# Substitutions in a nanobody against a cysteine-rich VLP domain-containing protein

The target is a cysteine-rich VLP domain-containing protein from Eubacteriales: MFESKCKSCLESVKTKRHVLKDEINDAIDKLSKNKNIKFVSDEVYEHRLLQCRECKYLELGTTCMQCGCFVEIRAKLRDLGCPLSKHKRWNPAK

The starting nanobody, numbered sequentially rather than by an antibody scheme, is: QLQLVESGGGLVQPGGSLRLSCEASGFIDSINMMAWYRQAPGKQRELVAFILSRGGTAYADSVKGRFTISRDNAKNTVYLQMNSLRPEDTAIYYCAKHKDALYRRGFSYWGKGTPVTVSS

Predicted starting complex, target first:
Amino acid sequence: MFESKCKSCLESVKTKRHVLKDEINDAIDKLSKNKNIKFVSDEVYEHRLLQCRECKYLELGTTCMQCGCFVEIRAKLRDLGCPLSKHKRWNPAK
Amino acid sequence: QLQLVESGGGLVQPGGSLRLSCEASGFIDSINMMAWYRQAPGKQRELVAFILSRGGTAYADSVKGRFTISRDNAKNTVYLQMNSLRPEDTAIYYCAKHKDALYRRGFSYWGKGTPVTVSS
Repeated sequence: MFESKCKSCLESVKTKRHVLKDEINDAIDKLSKNKNIKFVSDEVYEHRLLQCRECKYLELGTTCMQCGCFVEIRAKLRDLGCPLSKHKRWNPAK
Repeated sequence: QLQLVESGGGLVQPGGSLRLSCEASGFIDSINMMAWYRQAPGKQRELVAFILSRGGTAYADSVKGRFTISRDNAKNTVYLQMNSLRPEDTAIYYCAKHKDALYRRGFSYWGKGTPVTVSS
């Protein structure tokens, strides 16, 4: 019973994280079907995410405080840059 | 117009608990994120927790395991249950709704804040 000290809490937390990931992935999928929206390559995406992981404005491991947006979604979008107004960590791609 | 009203703040001893409420009134359309922020004197406002329309949640590392965000859709209310409070949790707590915030800054609604003081 010790390993189930907060089994309901752990299962609830795990379920909430899967729901969060599903909501983000669903948004990415919908964006990918919009012909007016261009995605960057996987290599550019990974580089952008690495820049965000080291940024002091990244909160909760997910959210850039400059725009209140999810970096896992924003970093896929070719036409958007890092939300910083100055000294952007990455720029819109061409 | 959407209005957000926070309540439940106050003075509490370290180790104590508080439950904050954020009641939404007025017109409510689709919601991407409801969130709690806090701002301590002399510090920038920081995101504490959020909850998405389908129930996905996330928490700042400093509050994980101590704070729980929840929603009661029948009452149009979002809660922040704060347990094991520490002096460093002292701040004004703000409720916010971020419309269209998944990948770009959308329009945001903010409450006026509810002060929380944790001191002996």

All structures and effects on binding are a computational model's plausible estimates, and none has been measured.

## Y59F

Y59, in the binder's CDR2, only grazes target L60. The Y59F variant is predicted to keep its affinity. F59 makes the same marginal contact, suggesting that the hydroxyl adds little. The starting sequence remains the baseline, which changes only when a design improves on it.

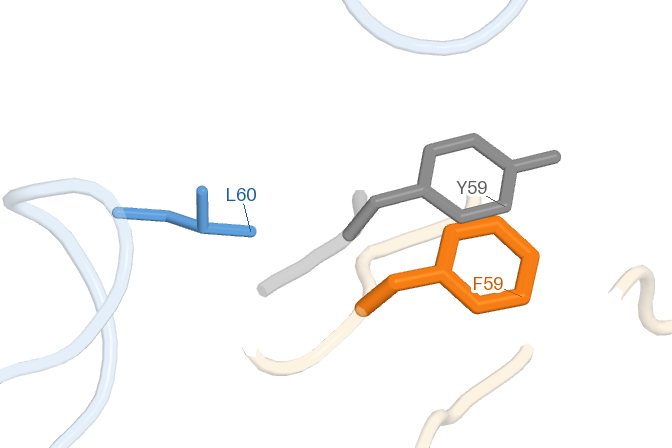
Y59F beside target L60, with the old side chain gray, the new one orange and the target blue. Each close-up shows one of several predicted models, with close polar atoms joined by dashes; the text goes by what most predictions agree on, which may be fewer bonds.

## R54L+G55Q

In CDR2, R54 rests against target E23 and hydrogen-bonds to the D22 backbone, while the backbones of R54 and G55 both bond to E23. R54L+G55Q is modelled as a probable impairment. No reliable pose emerges, and the two substitutions cannot be judged separately.

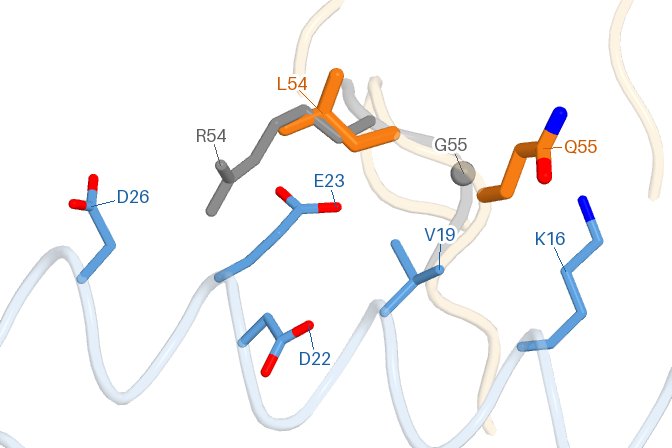
R54L+G55Q overlaid on the baseline pose, near target D22, E23 and D26.

## Y103D

Y103 in CDR3 lies against target L31, I73, R74 and L77, and its backbone bonds to R74. The prediction for Y103D is that binding goes down. The binder's placement becomes uncertain; a short, charged aspartate probably cannot replace an aromatic ring on this largely hydrophobic patch.

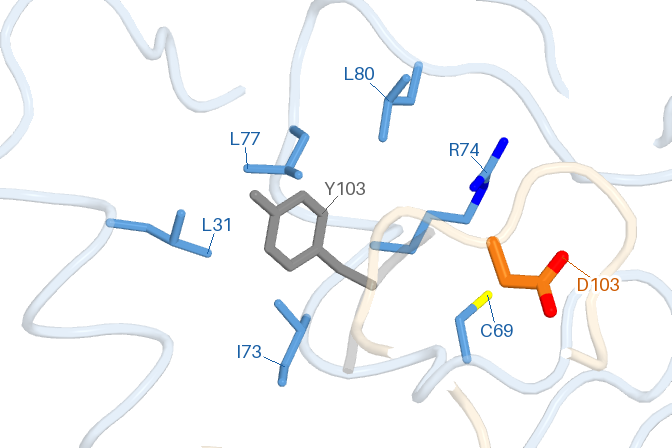
Y103D overlaid on the baseline pose, among target L31, I73, R74 and L77.

## G55M

Binder G55 meets target E23 through a backbone hydrogen bond. The computed interaction between the target and the G55M variant suffers. With no dependable pose, the cause can only be inferred: the CDR2 turn may need a backbone conformation that glycine adopts most easily.

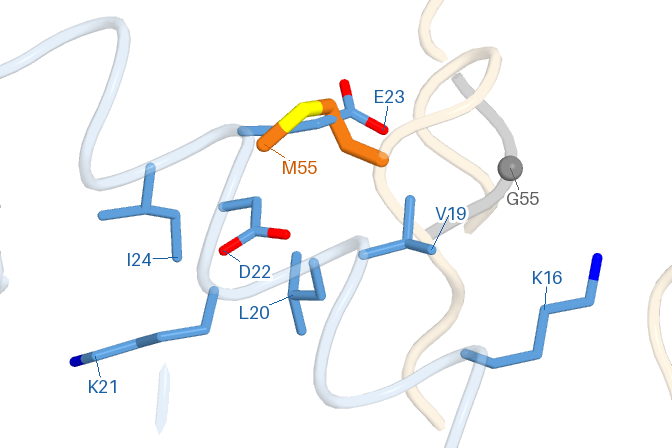
G55M overlaid on the baseline pose, near target V19, L20 and E23.

## A58L

A58 in CDR2 brushes target L20 and L60. Against the target, the A58L variant is predicted to perform on par with the baseline. Leucine sits more fully against both residues. Binder S53 and H98 gain hydrogen bonds to target E23 and G68, respectively, and binder L102 reaches A27. However, the backbone bonds from G55 and G56 to E23 and from L102 to target F70 disappear, so gains and losses may cancel.

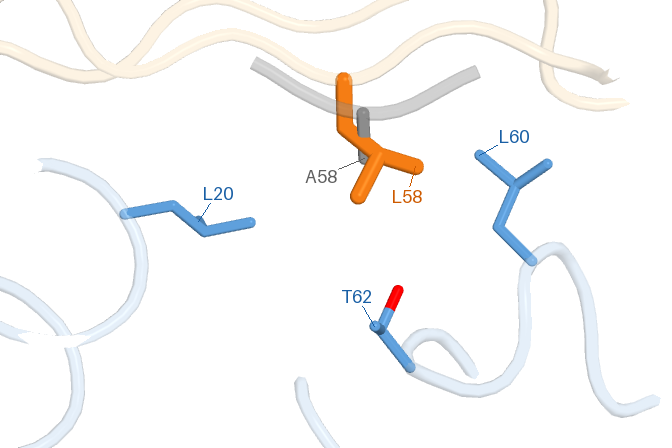
A58L with target L20, L60 and T62.

## F50G+R54H

Binder F50 covers target L20, L60 and F70, while R54 engages target D22 and E23. F50G+R54H is expected to lower affinity. The complex is poorly defined. Removing the ring plausibly leaves a cavity, although losing the arginine may also matter.

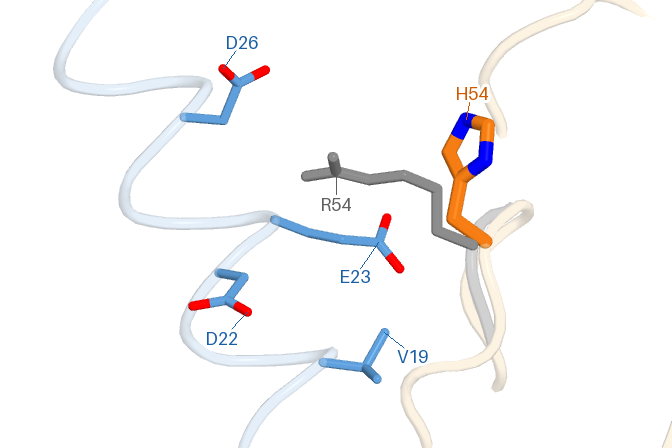
R54H overlaid on the baseline pose, near target D22, E23 and D26.

## L52F+Y59L

L52 in CDR2 nestles among target L20, E23 and F70, and binder Y59 skims L60. The L52F+Y59L variant is predicted to lose affinity. Its contacts cannot be assigned reliably. Phenylalanine may be too bulky at position 52, but Y59L could also be responsible.

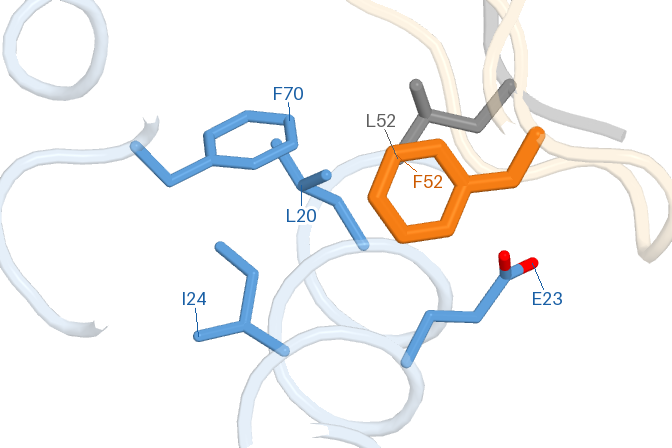
L52F among target L20, E23, I24 and F70.

## R105K

R105 in CDR3 leans on target C67. R105K is computed to be a probable wash. Lysine keeps that contact, which suggests that a long side chain suffices without the guanidinium group.

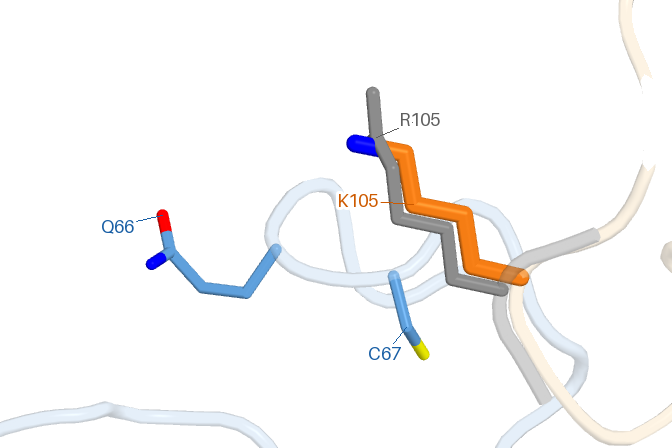
R105K beside target Q66 and C67.

## A101K

A101 in CDR3 lightly contacts target G68, C69 and F70. For A101K, predicted binding is flat. Lysine finds no lasting partner. Binder R54 gains a salt bridge to target E23, H98 bonds to the G68 backbone and L102 meets A27, perhaps offsetting the loss of the same backbone bonds that A58L gives up.

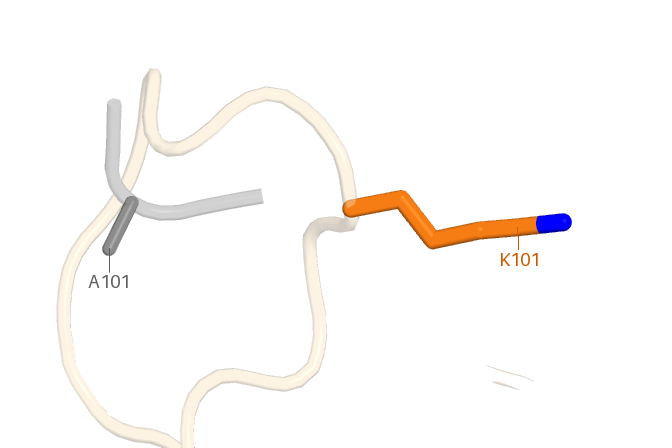
A101K with the earlier binder overlaid on the new pose and no target residue near enough to draw.

## T57P

T57 in CDR2 sits just within reach of target K16 and L20. With T57P, the modelled interaction suffers. No trustworthy pose results. Proline removes the amide hydrogen and restricts the backbone, either of which could disturb this stretch of CDR2.

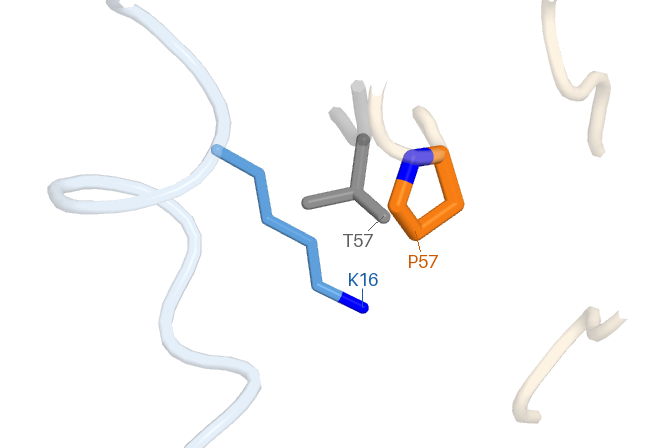
T57P beside target K16.

## G56Y+L102I

The backbone of binder G56 bonds to target E23; binder L102 contacts I73 and F70 and shares a backbone hydrogen bond with the latter. The G56Y+L102I variant is predicted to perform worse than the baseline. Its docking is uncertain, and either added bulk at 56 or branching near the backbone at 102 could be the cause.

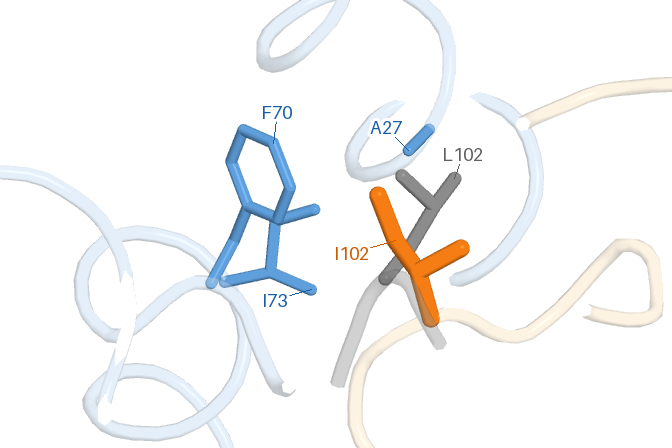
L102I with target A27, F70 and I73.

## F50H+S108A

F50 in CDR2 lies on target L20, L60 and F70, whereas S108 in CDR3 has no persistent target contact. F50H+S108A is expected to raise affinity greatly, and this design becomes the baseline.

H50 preserves the ring's contacts and also reaches target T62, forming a hydrogen bond to it. The backbone of binder L47 now bonds to target E59, and binder H98 settles against G68 and bonds to its backbone, while G55 loses its bond to E23. A108 still has no steady partner. Histidine plausibly suits a hydrophobic patch with a polar rim, but neither substitution is tested alone, so an indirect effect of S108A remains possible.

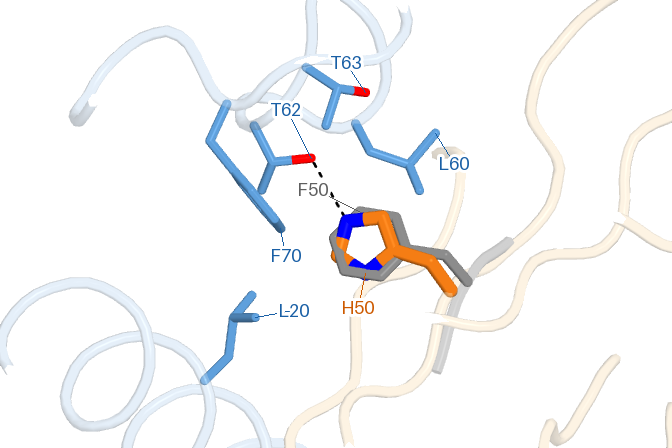
F50H among target L20, L60, T62, T63 and F70.

## G55E+H98W

Binder G55 now only skirts target K16, V19 and E23, while H98 contacts and hydrogen-bonds to target G68. The G55E+H98W variant is predicted to lose much of its affinity. It adopts no convincing pose. Glutamate could strain the turn, and tryptophan may not fit where histidine bonds to the target backbone.

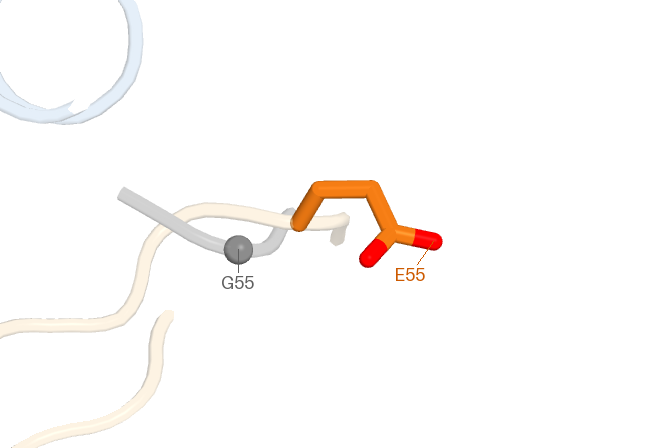
G55E, with no target residue near enough to draw.

## T57A

In the current baseline, binder T57 rests on target K16, and their backbones share a hydrogen bond. T57A is modelled as a probable improvement and is carried into the baseline.

Alanine keeps both interactions. Binder A58 gains contact with target R17, and binder Y59 and K64 with V13, although R54 loses its bond to D22. A smaller side chain may let this strand settle closer to the target helix while, unlike proline, leaving the backbone amide available.

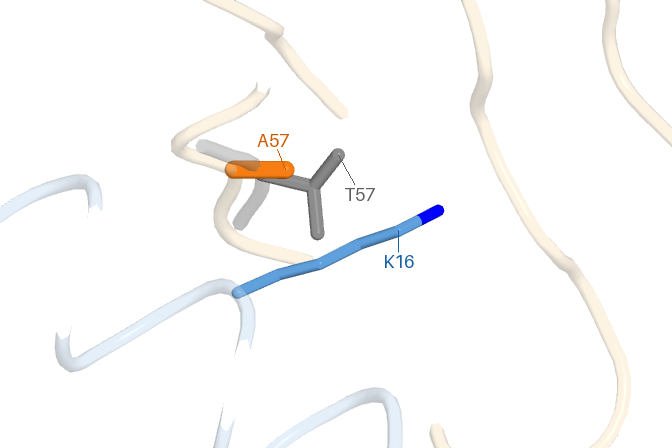
T57A beside target K16.

## G55L+Y59F

Binder G55 remains at the margin of target K16, V19 and E23, and Y59 now lies against target V13. The prediction for G55L+Y59F is that binding falls sharply. The pose is unresolved. Since Y59F alone is neutral and G55M alone is harmful, losing glycine is the likelier cause, though those comparisons predate the V13 contact.

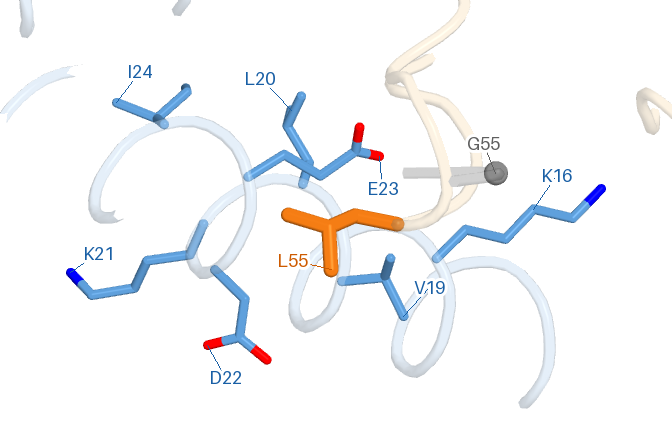
G55L overlaid on the baseline pose, near target K16, V19 and E23.

## G56S+F107D

Binder G56 bonds through its backbone to target E23, and F107 in CDR3 covers target M65, C67 and G68. With G56S+F107D, the computed interaction suffers severely. No firm placement is found. Aspartate would put a charge where an aromatic ring sits, and serine may distort the CDR2 turn.

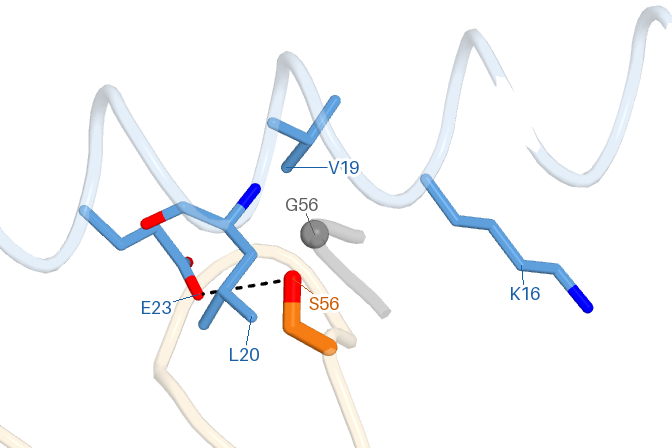
G56S near target K16, V19, L20 and E23.

## G56K+F107Y

Binder G56 again starts bonded to target E23, with F107 against target M65, C67 and G68. The G56K+F107Y variant is predicted to perform far worse than the baseline. It too lacks a reliable pose. Tyrosine retains the ring, which points toward glycine loss as the cause, although the added hydroxyl may also be poorly accommodated.

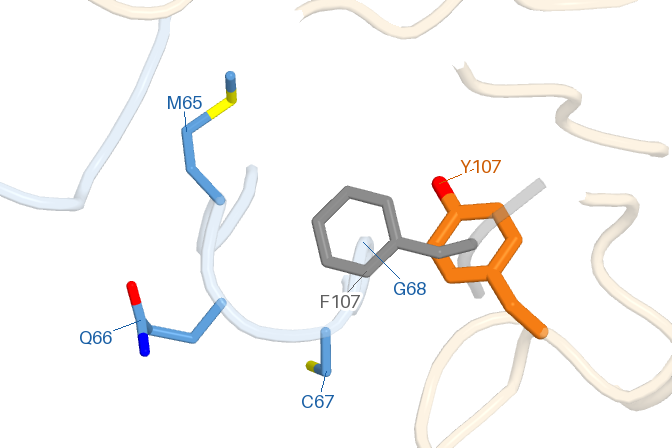
F107Y beside target M65, Q66, C67 and G68.

## What the target wants from a binder

The best design is F50H+T57A+S108A, with a confidently modelled interface and far better predicted binding than the start: QLQLVESGGGLVQPGGSLRLSCEASGFIDSINMMAWYRQAPGKQRELVAHILSRGGAAYADSVKGRFTISRDNAKNTVYLQMNSLRPEDTAIYYCAKHKDALYRRGFAYWGKGTPVTVSS

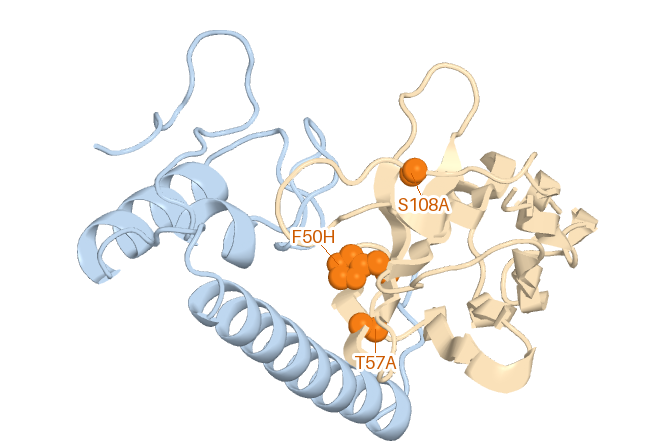
The final complex, with the target pale blue, the binder pale orange and the side chains of F50H+T57A+S108A as orange spheres.

The predictions favor a compact CDR2 fitted closely to the target. At binder position 50 they favor a ring that covers target L20, L60 and F70 and can hydrogen-bond to T62, as histidine does in the design that also carries A108. They favor a small alanine at 57, whose backbone pairs with target K16, and keeping L52 against target L20 and F70. Binder R54 suits the acidic E23 and D26, forming a salt bridge with the latter in the final model.

In CDR3, the favored design keeps aromatic Y103 on the target patch around I73 and L77, F107 over M65 and C67, and H98 bonded to the G68 backbone. Of these, only Y103 is tested alone. Single substitutions at binder positions 58, 59, 101 and 105 bring no predicted gain or loss in the starting design.

The predictions disfavor aspartate at 103, proline at 57 and replacement of the CDR2 glycines. Every design that alters G55 or G56 fares worse, although the evidence for G56 comes entirely from paired substitutions.